# Mutations in a nanobody directed at a DUF4242 domain-containing protein

The surface covered by the nanobody is a largely helical face of a DUF4242 domain-containing protein from a Dehalococcoidia bacterium. It runs from a cluster of acidic side chains into a patch of aromatic and aliphatic ones.

Target sequence: MPLYRIRRDVGEISQEDLDAASFRAIVCAPQFPGLKWVRSYWDRFGGRLDCIYEAVNAEQLEEHARVSRIPCDEVSEVTEMLPDTYLHG

Starting nanobody: QVQLVESGGGSVQPGGSLRLSCVVSGYSIIGFIVGWFRQVPGKGLEWVSGIRVRSGTTYYADSVKGRFTISQDNAKNTVYLQMNSLKPEDTAMYYCAAARFGYYYTDATGYWGKGTQVTVSS

A model of the two together, with the target as the first chain:
């Protein structure tokens, strides 16, 4: 399953409001087969989330964001790099 | 296991009111965000309102602000949606949904009820 990074410009958002947005994202996800929230990174000072998802394509993520009423400012397909991948095998 | 049961749907004329109930069983709602979504046939799912039960903080979609009020009764493990000044465009199947927060990351699974129909027509 392709891996995506979504940039979300959230501005000054409280933990409480972020939890409410996360709630919408979680409960809307089942209507998008193959879509799976992997993890997110919250840059509190920069007012940005970077969300990592598995999804069929970028359009699926854009529609999920629209239904969930959460920002979706950029969607990029990415490849995960882990230090263990570069160790001997 | 968490189960959600909606009730209180029905038919009303424009301008009327209804109160929806979402009874949660299997776990206390105090650690949850509970909310309402609606779906009109031929259209996608639309988020309506939510409440963070622990703090009582409420959230509303712009289309329902001032007309709908979400509330909770923790003793009954129930969330309510009071819908006033109803319009024909509010006609939809209304679903209760919930997710638990403030627990381990692996508990981010969403739960849905089966829905209750609201019909607003003259």
């Amino acid at each position: 399953m392709p891996l995506y990074r979504i940039r979300r410009d959230v501005g000054e958002i409280s933990q409480e409001d972020l939890d409410a947005a996360s709630f919408r994202a979680i409960v809307c996800a089942p209507q998008f087969p193959g879509l799976k929230w992997v993890r997110s990174y919250w840059d509190r000072f920069g007012g940005r989330l970077d969300c990592i998802y598995e999804a069929v394509n970028a359009e699926q993520l854009e529609e999920h964001a629209r239904v969930s009423r959460i920002p979706c400012d950029e969607v990029s397909e990415v490849t995960e790099m882990l230090p263990d991948t570069y160790l001997h095998g | 296991q968490v189960q959600l049961v909606e009730s209180g749907g029905g038919s009303v004329q424009p301008g009327g009111s209804l109160r929806l109930s979402c009874v949660v069983s299997g776990y206390s709602i105090i650690g949850f965000i509970v909310g309402w979504f609606r779906q009109v046939p031929g259209k996608g799912l639309e988020w309506v309102s939510g409440i963070r039960v622990r703090s009582g903080t409420t959230y509303y979609a712009d289309s329902v602000k001032g007309r709908f009020t979400i509330s909770q009764d923790n003793a009954k493990n129930t969330v309510y949606l009071q819908m006033n000044s109803l319009k024909p465009e509010d006609t939809a199947m209304y679903y209760c949904a919930a997710a638990r927060f403030g627990y381990y990351y692996t508990d981010a699974t969403g739960y849905w009820g089966k829905g209750t129909q609201v019909t607003v027509s003259s």

Residues are numbered sequentially along each chain, without an antibody scheme. At the outset, Arg52, Thr57 and Tyr59 of the binder's CDR2 loop face the target's acidic Glu16, Asp17 and Asp19. The target's hydrophobic Phe23, Ile26 and Val27 are covered by Ile33 of CDR1, framework residues Phe37 and Trp112, and part of CDR3. All structures and binding effects described here are computed, and none is measured. Each variant is built on the best design so far and compared with it.

1. Relative to the starting design, Tyr59Val makes the predicted interaction weaker. In CDR2, the tyrosine hydrogen-bonds to the backbone of target Glu16 and rests against Asp17 and Ala20. Valine touches Glu16 and Ala20 without the hydrogen bond, while binder Trp47 gains contact with target Phe23. These changes alone do not establish the cause, and the mutation is dropped.

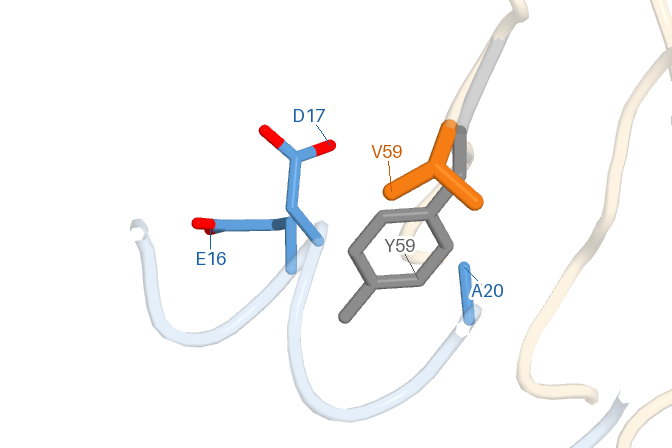
Tyr59Val near target Glu16, Asp17 and Ala20, with the old binder overlaid on the new pose (old side chain gray, new orange, target blue). In every panel, a dashed line is a polar contact in that particular model; the description keeps to bonds found in a majority of the models.

2. Predicted binding after Tyr59Asp is about on par with that of the starting design. Aspartate makes no lasting contact with the target, although binder Trp47 now meets target Arg69. The tyrosine's contacts can apparently be spared here, so their loss does not by itself explain the valine result. Tyr59 is retained.

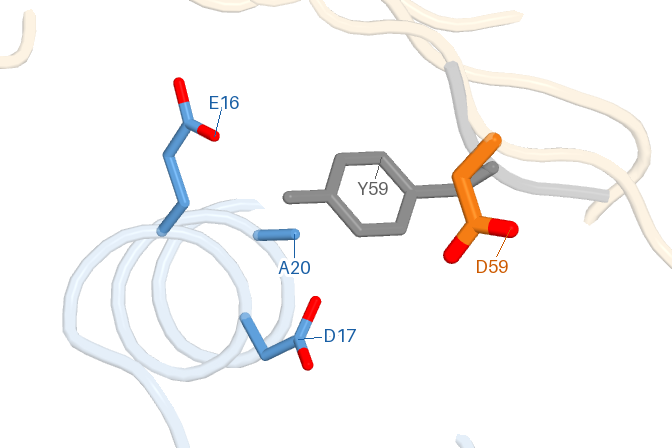
Tyr59Asp beside target Glu16, Asp17 and Ala20.

3. Given Arg52Tyr/Ala99Val/Gly110Ala, binding is expected to improve. Tyr52 replaces the arginine's salt bridge to target Asp19 with a hydrogen bond and lies against both Asp19 and Glu16. In CDR3, Val99 extends the alanine's contact with target Phe23 to Ile26, while position 110 stays marginal. Binder Leu45, Trp47 and Tyr105 gain contacts with target Gln31, Arg69 and Trp37, respectively, and binder Trp112 loses its hydrogen bond to the target's Val27 backbone. Broader packing may underlie the gain, but no single mutation can be credited. All three are carried forward.

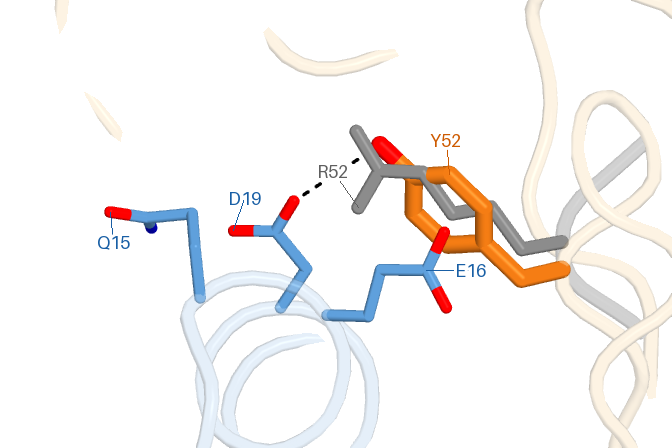
Arg52Tyr with target Gln15, Glu16 and Asp19.

4. Phe101Pro on the binder sends predicted binding up against the best design so far. This CDR3 phenylalanine spans target Asp19, Ser22, Phe23 and Ile26, whereas proline touches only Asp19. However, binder Tyr104 now hydrogen-bonds to Asp19 and settles against Ser22 and Ile26. Proline is small and restricts the backbone, so it may shape the loop to let a neighboring ring take over that surface. The mutation is kept.

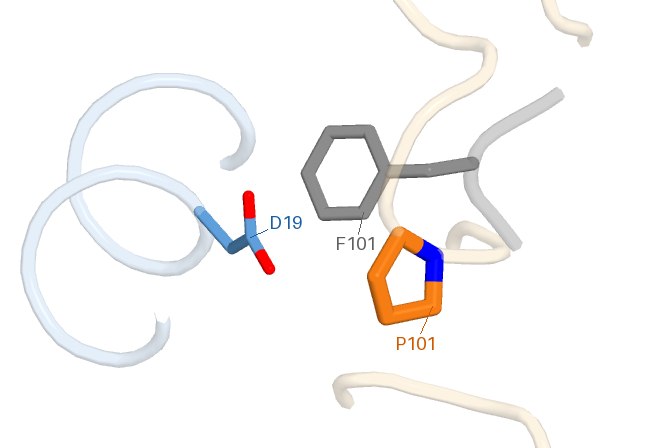
Phe101Pro at target Asp19, with the old binder superposed on the new pose.

5. Relative to the best design so far, Tyr52Asn/Tyr59Lys/Tyr105Gln makes the modelled interaction much weaker. Lys59 forms a salt bridge with target Asp17, to which Tyr59 is by now hydrogen-bonded. The shorter Asn52 keeps target Glu16 but loses Asp19, and Gln105 in CDR3 gives up target Trp37. Framework contacts with target Arg24 and Val67 also disappear. The new charge pair seems unable to offset these scattered losses, and the variant is discarded.

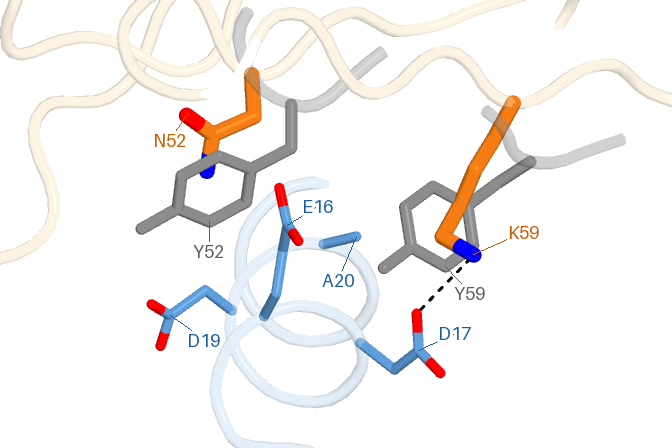
Tyr59Lys and Tyr52Asn facing target Glu16, Asp17, Asp19 and Ala20.

6. Predicted binding after Ile33Phe/Ala97Met is far worse than that of the best design so far. Binder Ile33 sits against target Asp19 and Phe23, and Ala97 of CDR3 against Phe23 and Val27. Enlarging both could crowd the target's phenylalanine, but the variant cannot be placed reliably, so its contacts are unknown. Neither mutation is kept.

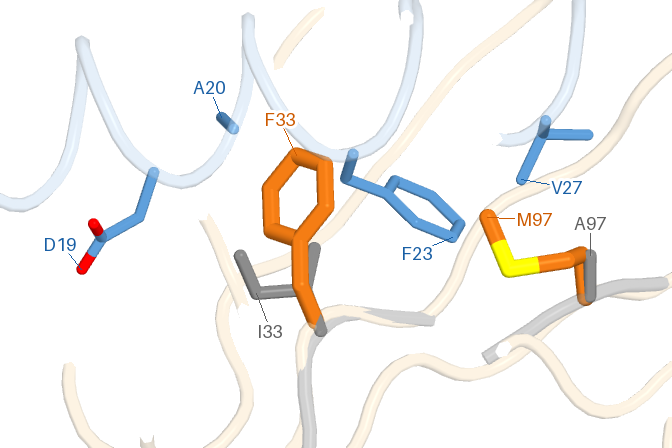
Ile33Phe/Ala97Met laid onto the earlier design's pose, near target Asp19, Ala20, Phe23 and Val27.

7. Given Ile33Ala/Ser55Tyr, expected binding is greatly diminished. Alanine removes much of the side chain that meets target Asp19 and Phe23, and tyrosine puts a large ring where a CDR2 serine hydrogen-bonds to target Glu16. A cavity or a clash could be responsible, but no dependable complex emerges to distinguish them. The pair is set aside.

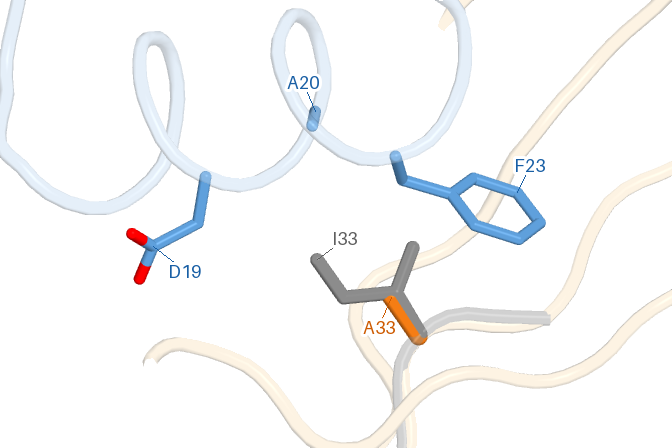
Ile33Ala placed in the earlier design's pose, with target Asp19, Ala20 and Phe23.

8. With Val99Met/Tyr104Trp on the binder, predicted binding rises above that of the best design so far. Val99 at this stage touches only target Phe23, whereas the longer, flexible methionine also reaches Ile26. Trp104 covers target Asp19, Ser22, Ile26 and Trp37 as the tyrosine does, without the hydrogen bond to Asp19, and binder Tyr105 leaves Trp37. A closer fit to the hydrophobic patch is plausible, although the two mutations are not separated. Both are carried forward.

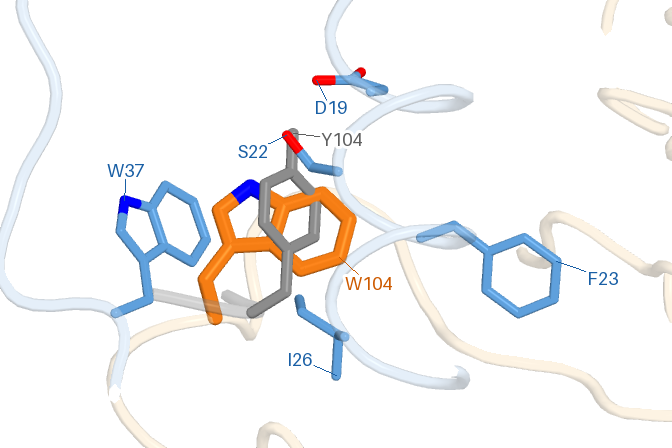
Tyr104Trp among target Asp19, Ser22, Phe23, Ile26 and Trp37.

9. Compared with the best design so far, Tyr59Met/Met99Phe makes the predicted interaction much weaker. The binder shifts on the target, and position 59 moves from target Asp17 and Ala20 to Phe23 and Arg24. Phe99 keeps none of the methionine's hold on Phe23 and Ile26, and framework contacts with target Arg24, Cys28 and Val67 are lost. The rigid ring may fit poorly, or Met59 may favor the displaced arrangement. The variant is dropped.

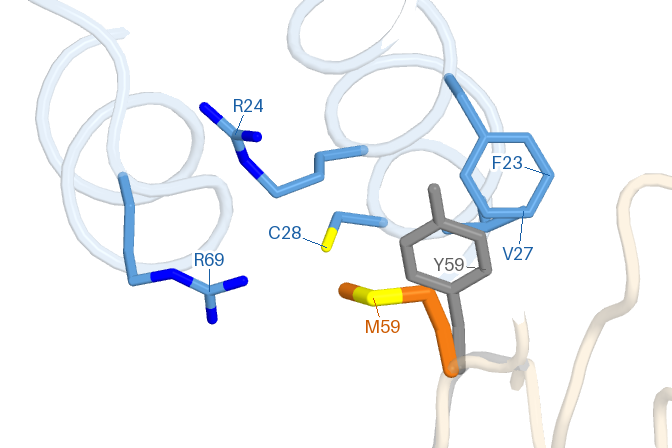
Tyr59Met with target Phe23, Arg24, Val27, Cys28 and Arg69, the old binder overlaid on the new pose.

10. Computed binding after Ala110Asp is far worse than that of the best design so far. This CDR3 alanine only grazes target Val27, yet replacing it leaves no trustworthy bound arrangement. Glycine and alanine are both accommodated here, which suggests that a larger, charged group is costly beside the hydrophobic patch, perhaps because it must shed water. Ala110 stays.

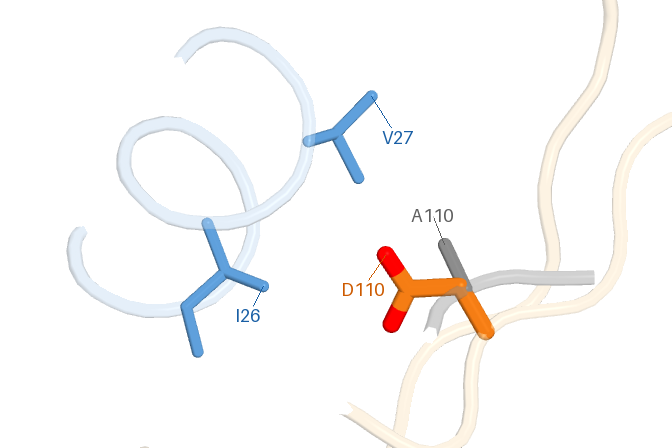
Ala110Asp superposed on the earlier design's pose, beside target Ile26 and Val27.

11. Given Val34Thr/Gly35Ile/Pro101Leu, binding is expected to fall sharply. The two CDR1 residues lie at the fringe of target Phe23, and binder Pro101 touches target Asp19. Isoleucine adds bulk where there is no side chain, and leucine removes the proline's backbone restraint. Either might disturb the fit, but the variant's placement is uncertain and Thr34 may also contribute. None is retained.

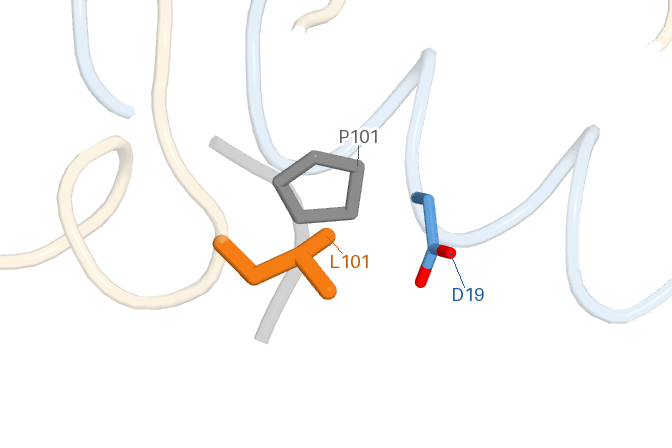
Pro101Leu near target Asp19, with the variant set in the earlier design's pose.

12. Ile33Arg/Tyr59Asn/Ala110Gly on the binder takes predicted binding far below that of the best design so far. No reliable complex is obtained. Arg33 might pair with target Asp19, but it also brings charge to where isoleucine meets target Phe23. Asn59 removes the ring lying on target Asp17 and Ala20, and Gly110 restores the starting residue near target Val27. The loss cannot be apportioned, and the variant is discarded.

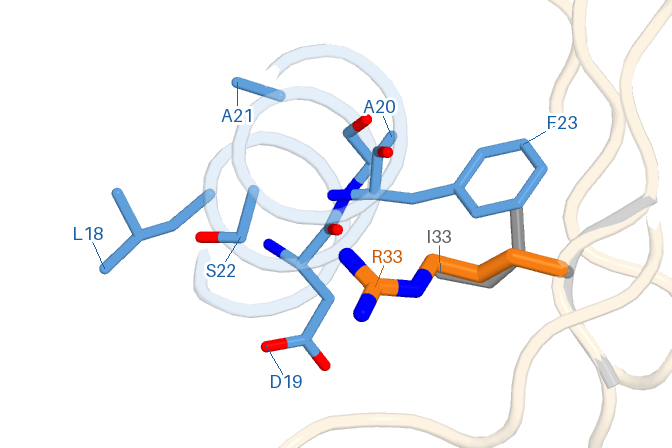
Ile33Arg laid onto the earlier design's pose, along target Leu18 to Phe23.

13. Relative to the best design so far, Ile33Phe/Thr57Tyr makes the modelled interaction much weaker. Phe33 keeps target Asp19 and Phe23 and adds Ala20, while Tyr57 in CDR2 touches target Glu16 without the threonine's hydrogen bond. Binder Tyr52 loses Asp19 altogether, and binder Phe37 loses target Arg24. The larger rings appear to make their contacts at the expense of other residues. Neither is kept.

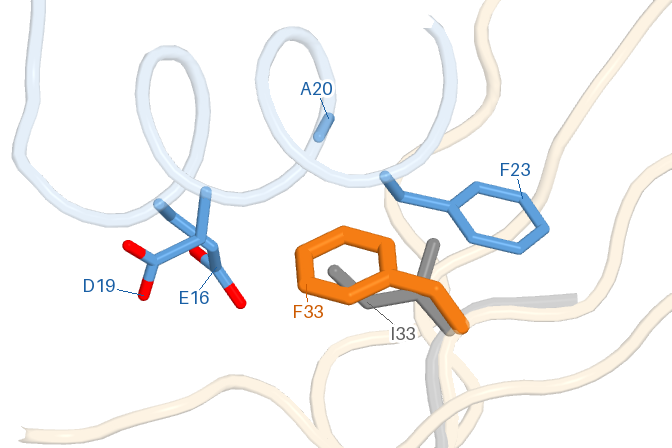
Ile33Phe against target Glu16, Asp19, Ala20 and Phe23.

14. Predicted binding after Met99Trp is far worse than that of the best design so far. Tryptophan retains target Phe23 and Ile26 and spreads onto Asp19 and Ser22, which binder Trp104 no longer touches. Framework Ala61 also parts from target Arg69. Because this mutation stands alone, it suggests that a bulky, rigid ring at position 99 disturbs the surrounding fit, consistent with the Phe99 variant. Met99 remains.

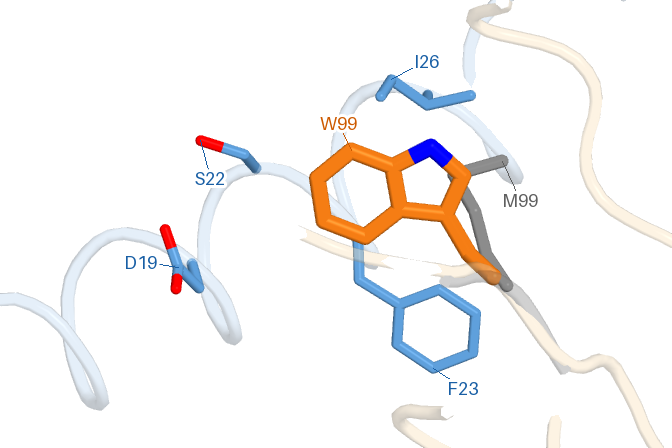
Met99Trp with target Asp19, Ser22, Phe23 and Ile26.

15. Given Tyr52His/Ala108Tyr, expected binding is diminished. His52 hydrogen-bonds to target Glu16 but lacks the tyrosine's hydrogen bond and packing with Asp19. In CDR3, Tyr108 reaches target Ile26, where the alanine now has no persistent contact. The loss at Asp19 may outweigh these gains, though neither mutation is tested alone. The pair is not carried forward.

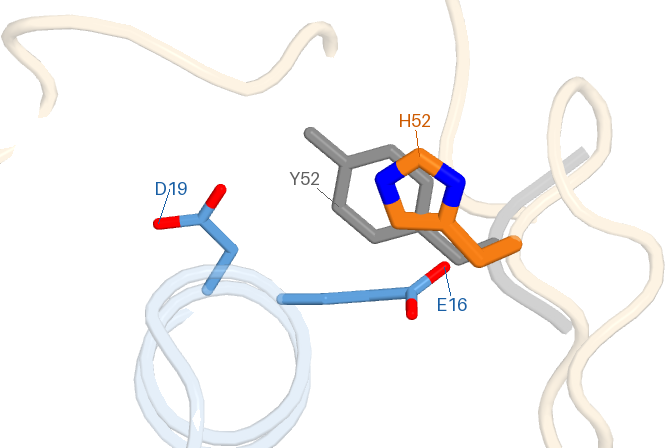
Tyr52His beside target Glu16 and Asp19.

16. With Val34His/Gly35Ser/Tyr59Trp on the binder, predicted binding drops steeply against the best design so far. Locally, little seems amiss: His34 stays peripheral to target Phe23, Ser35 comes into contact with it, and Trp59 preserves the hydrogen bond to target Asp17 while adding Glu16. However, binder Tyr52 disengages from target Asp19, and framework Glu46 from target Val67. The cost may therefore be indirect, and the variant is dropped.

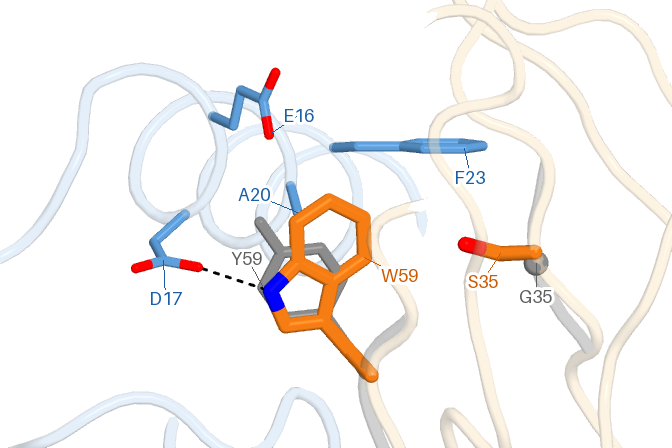
Tyr59Trp and Gly35Ser with target Glu16, Asp17, Ala20 and Phe23.

17. Compared with the best design so far, Tyr52Lys/Pro101Tyr/Ala108Phe makes the predicted interaction much weaker. Binder Tyr52 and Pro101 both touch target Asp19, while Ala108 has no regular partner. Lysine could in principle suit the acidic cluster, but the variant also removes the proline and adds two rings to CDR3. Its position on the target is unresolved, so contacts offer no explanation. The mutations are discarded.

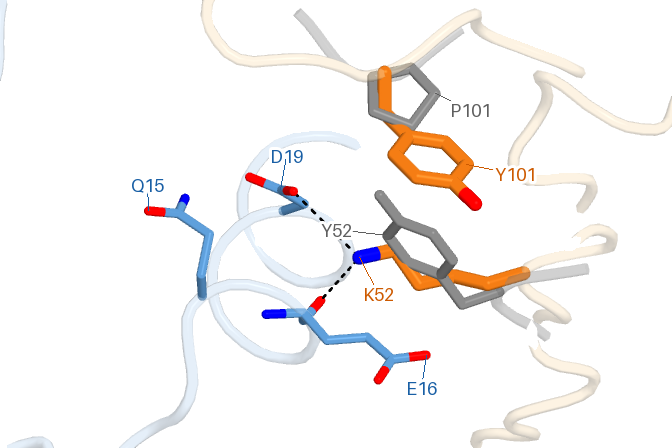
Tyr52Lys and Pro101Tyr in the earlier design's pose, near target Gln15, Glu16 and Asp19.

18. Predicted binding after Trp104Phe is roughly on par with that of the best design so far. The tryptophan lies across target Asp19, Ser22, Ile26 and Trp37, whereas phenylalanine holds no stable contact. The contacts do not explain this tolerance, which cautions against crediting Trp104 for the gain in variant 8. Trp104 is retained.

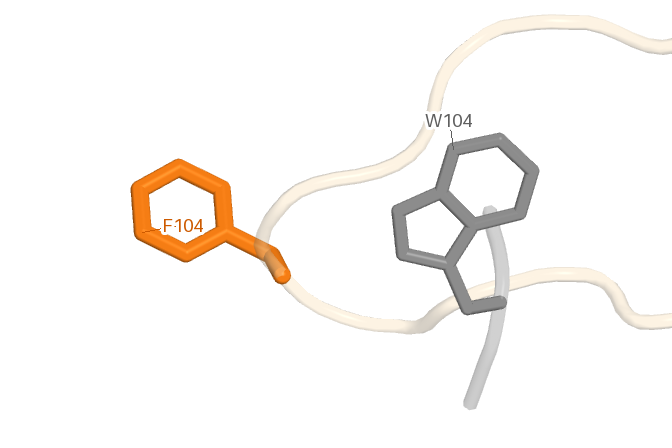
Trp104Phe with the old binder overlaid on the new pose and no target residue near enough to be drawn.

The best design overall is variant 8, which carries Arg52Tyr/Ala99Met/Phe101Pro/Tyr104Trp/Gly110Ala relative to the start. It is predicted to bind far better than the starting nanobody, and its interface is modelled with confidence.

Final sequence: QVQLVESGGGSVQPGGSLRLSCVVSGYSIIGFIVGWFRQVPGKGLEWVSGIYVRSGTTYYADSVKGRFTISQDNAKNTVYLQMNSLKPEDTAMYYCAAMRPGYWYTDATAYWGKGTQVTVSS

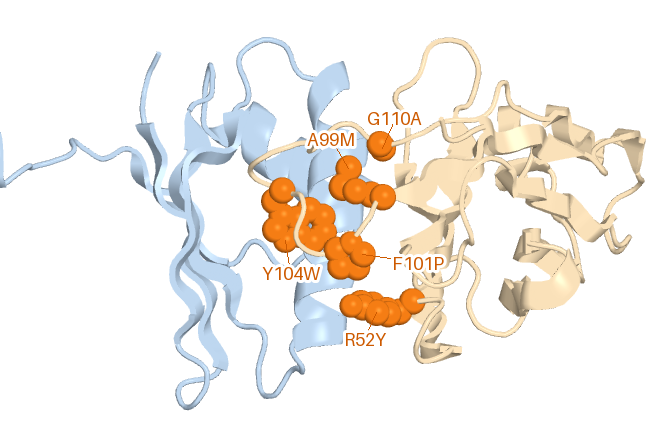
The final complex, with the target pale blue, the binder pale orange and side chains that differ from the start as orange spheres.

Over the target's Phe23, Ile26 and Val27, the predictions favor nonpolar side chains of matched size: binder Ile33, a small Ala97 and a flexible Met99, flanked by framework Phe37 and Trp112. At the target's acidic cluster they favor neutral hydrogen-bond donors, with binder Tyr52 on Asp19, Ser55 and Thr57 on Glu16, and Tyr59 on Asp17, although aspartate at 59 is tolerated in the starting design. Framework Leu45, Glu46, Trp47 and Ala61 extend the interface to target Gln31 and Val67 through Arg69. In CDR3, proline at 101 is the only mutation predicted to help in isolation, and position 104 accepts tryptophan or phenylalanine.

The predictions most clearly disfavor tryptophan at binder position 99 and aspartate at 110. With less certainty, because the evidence comes from combined mutations, they also disfavor replacing Ile33 or Tyr52 and enlarging Gly35 or Ala97. On this surface, they favor preserving the fit around target Asp19 and Phe23 over adding bulk that gains local contacts while displacing others.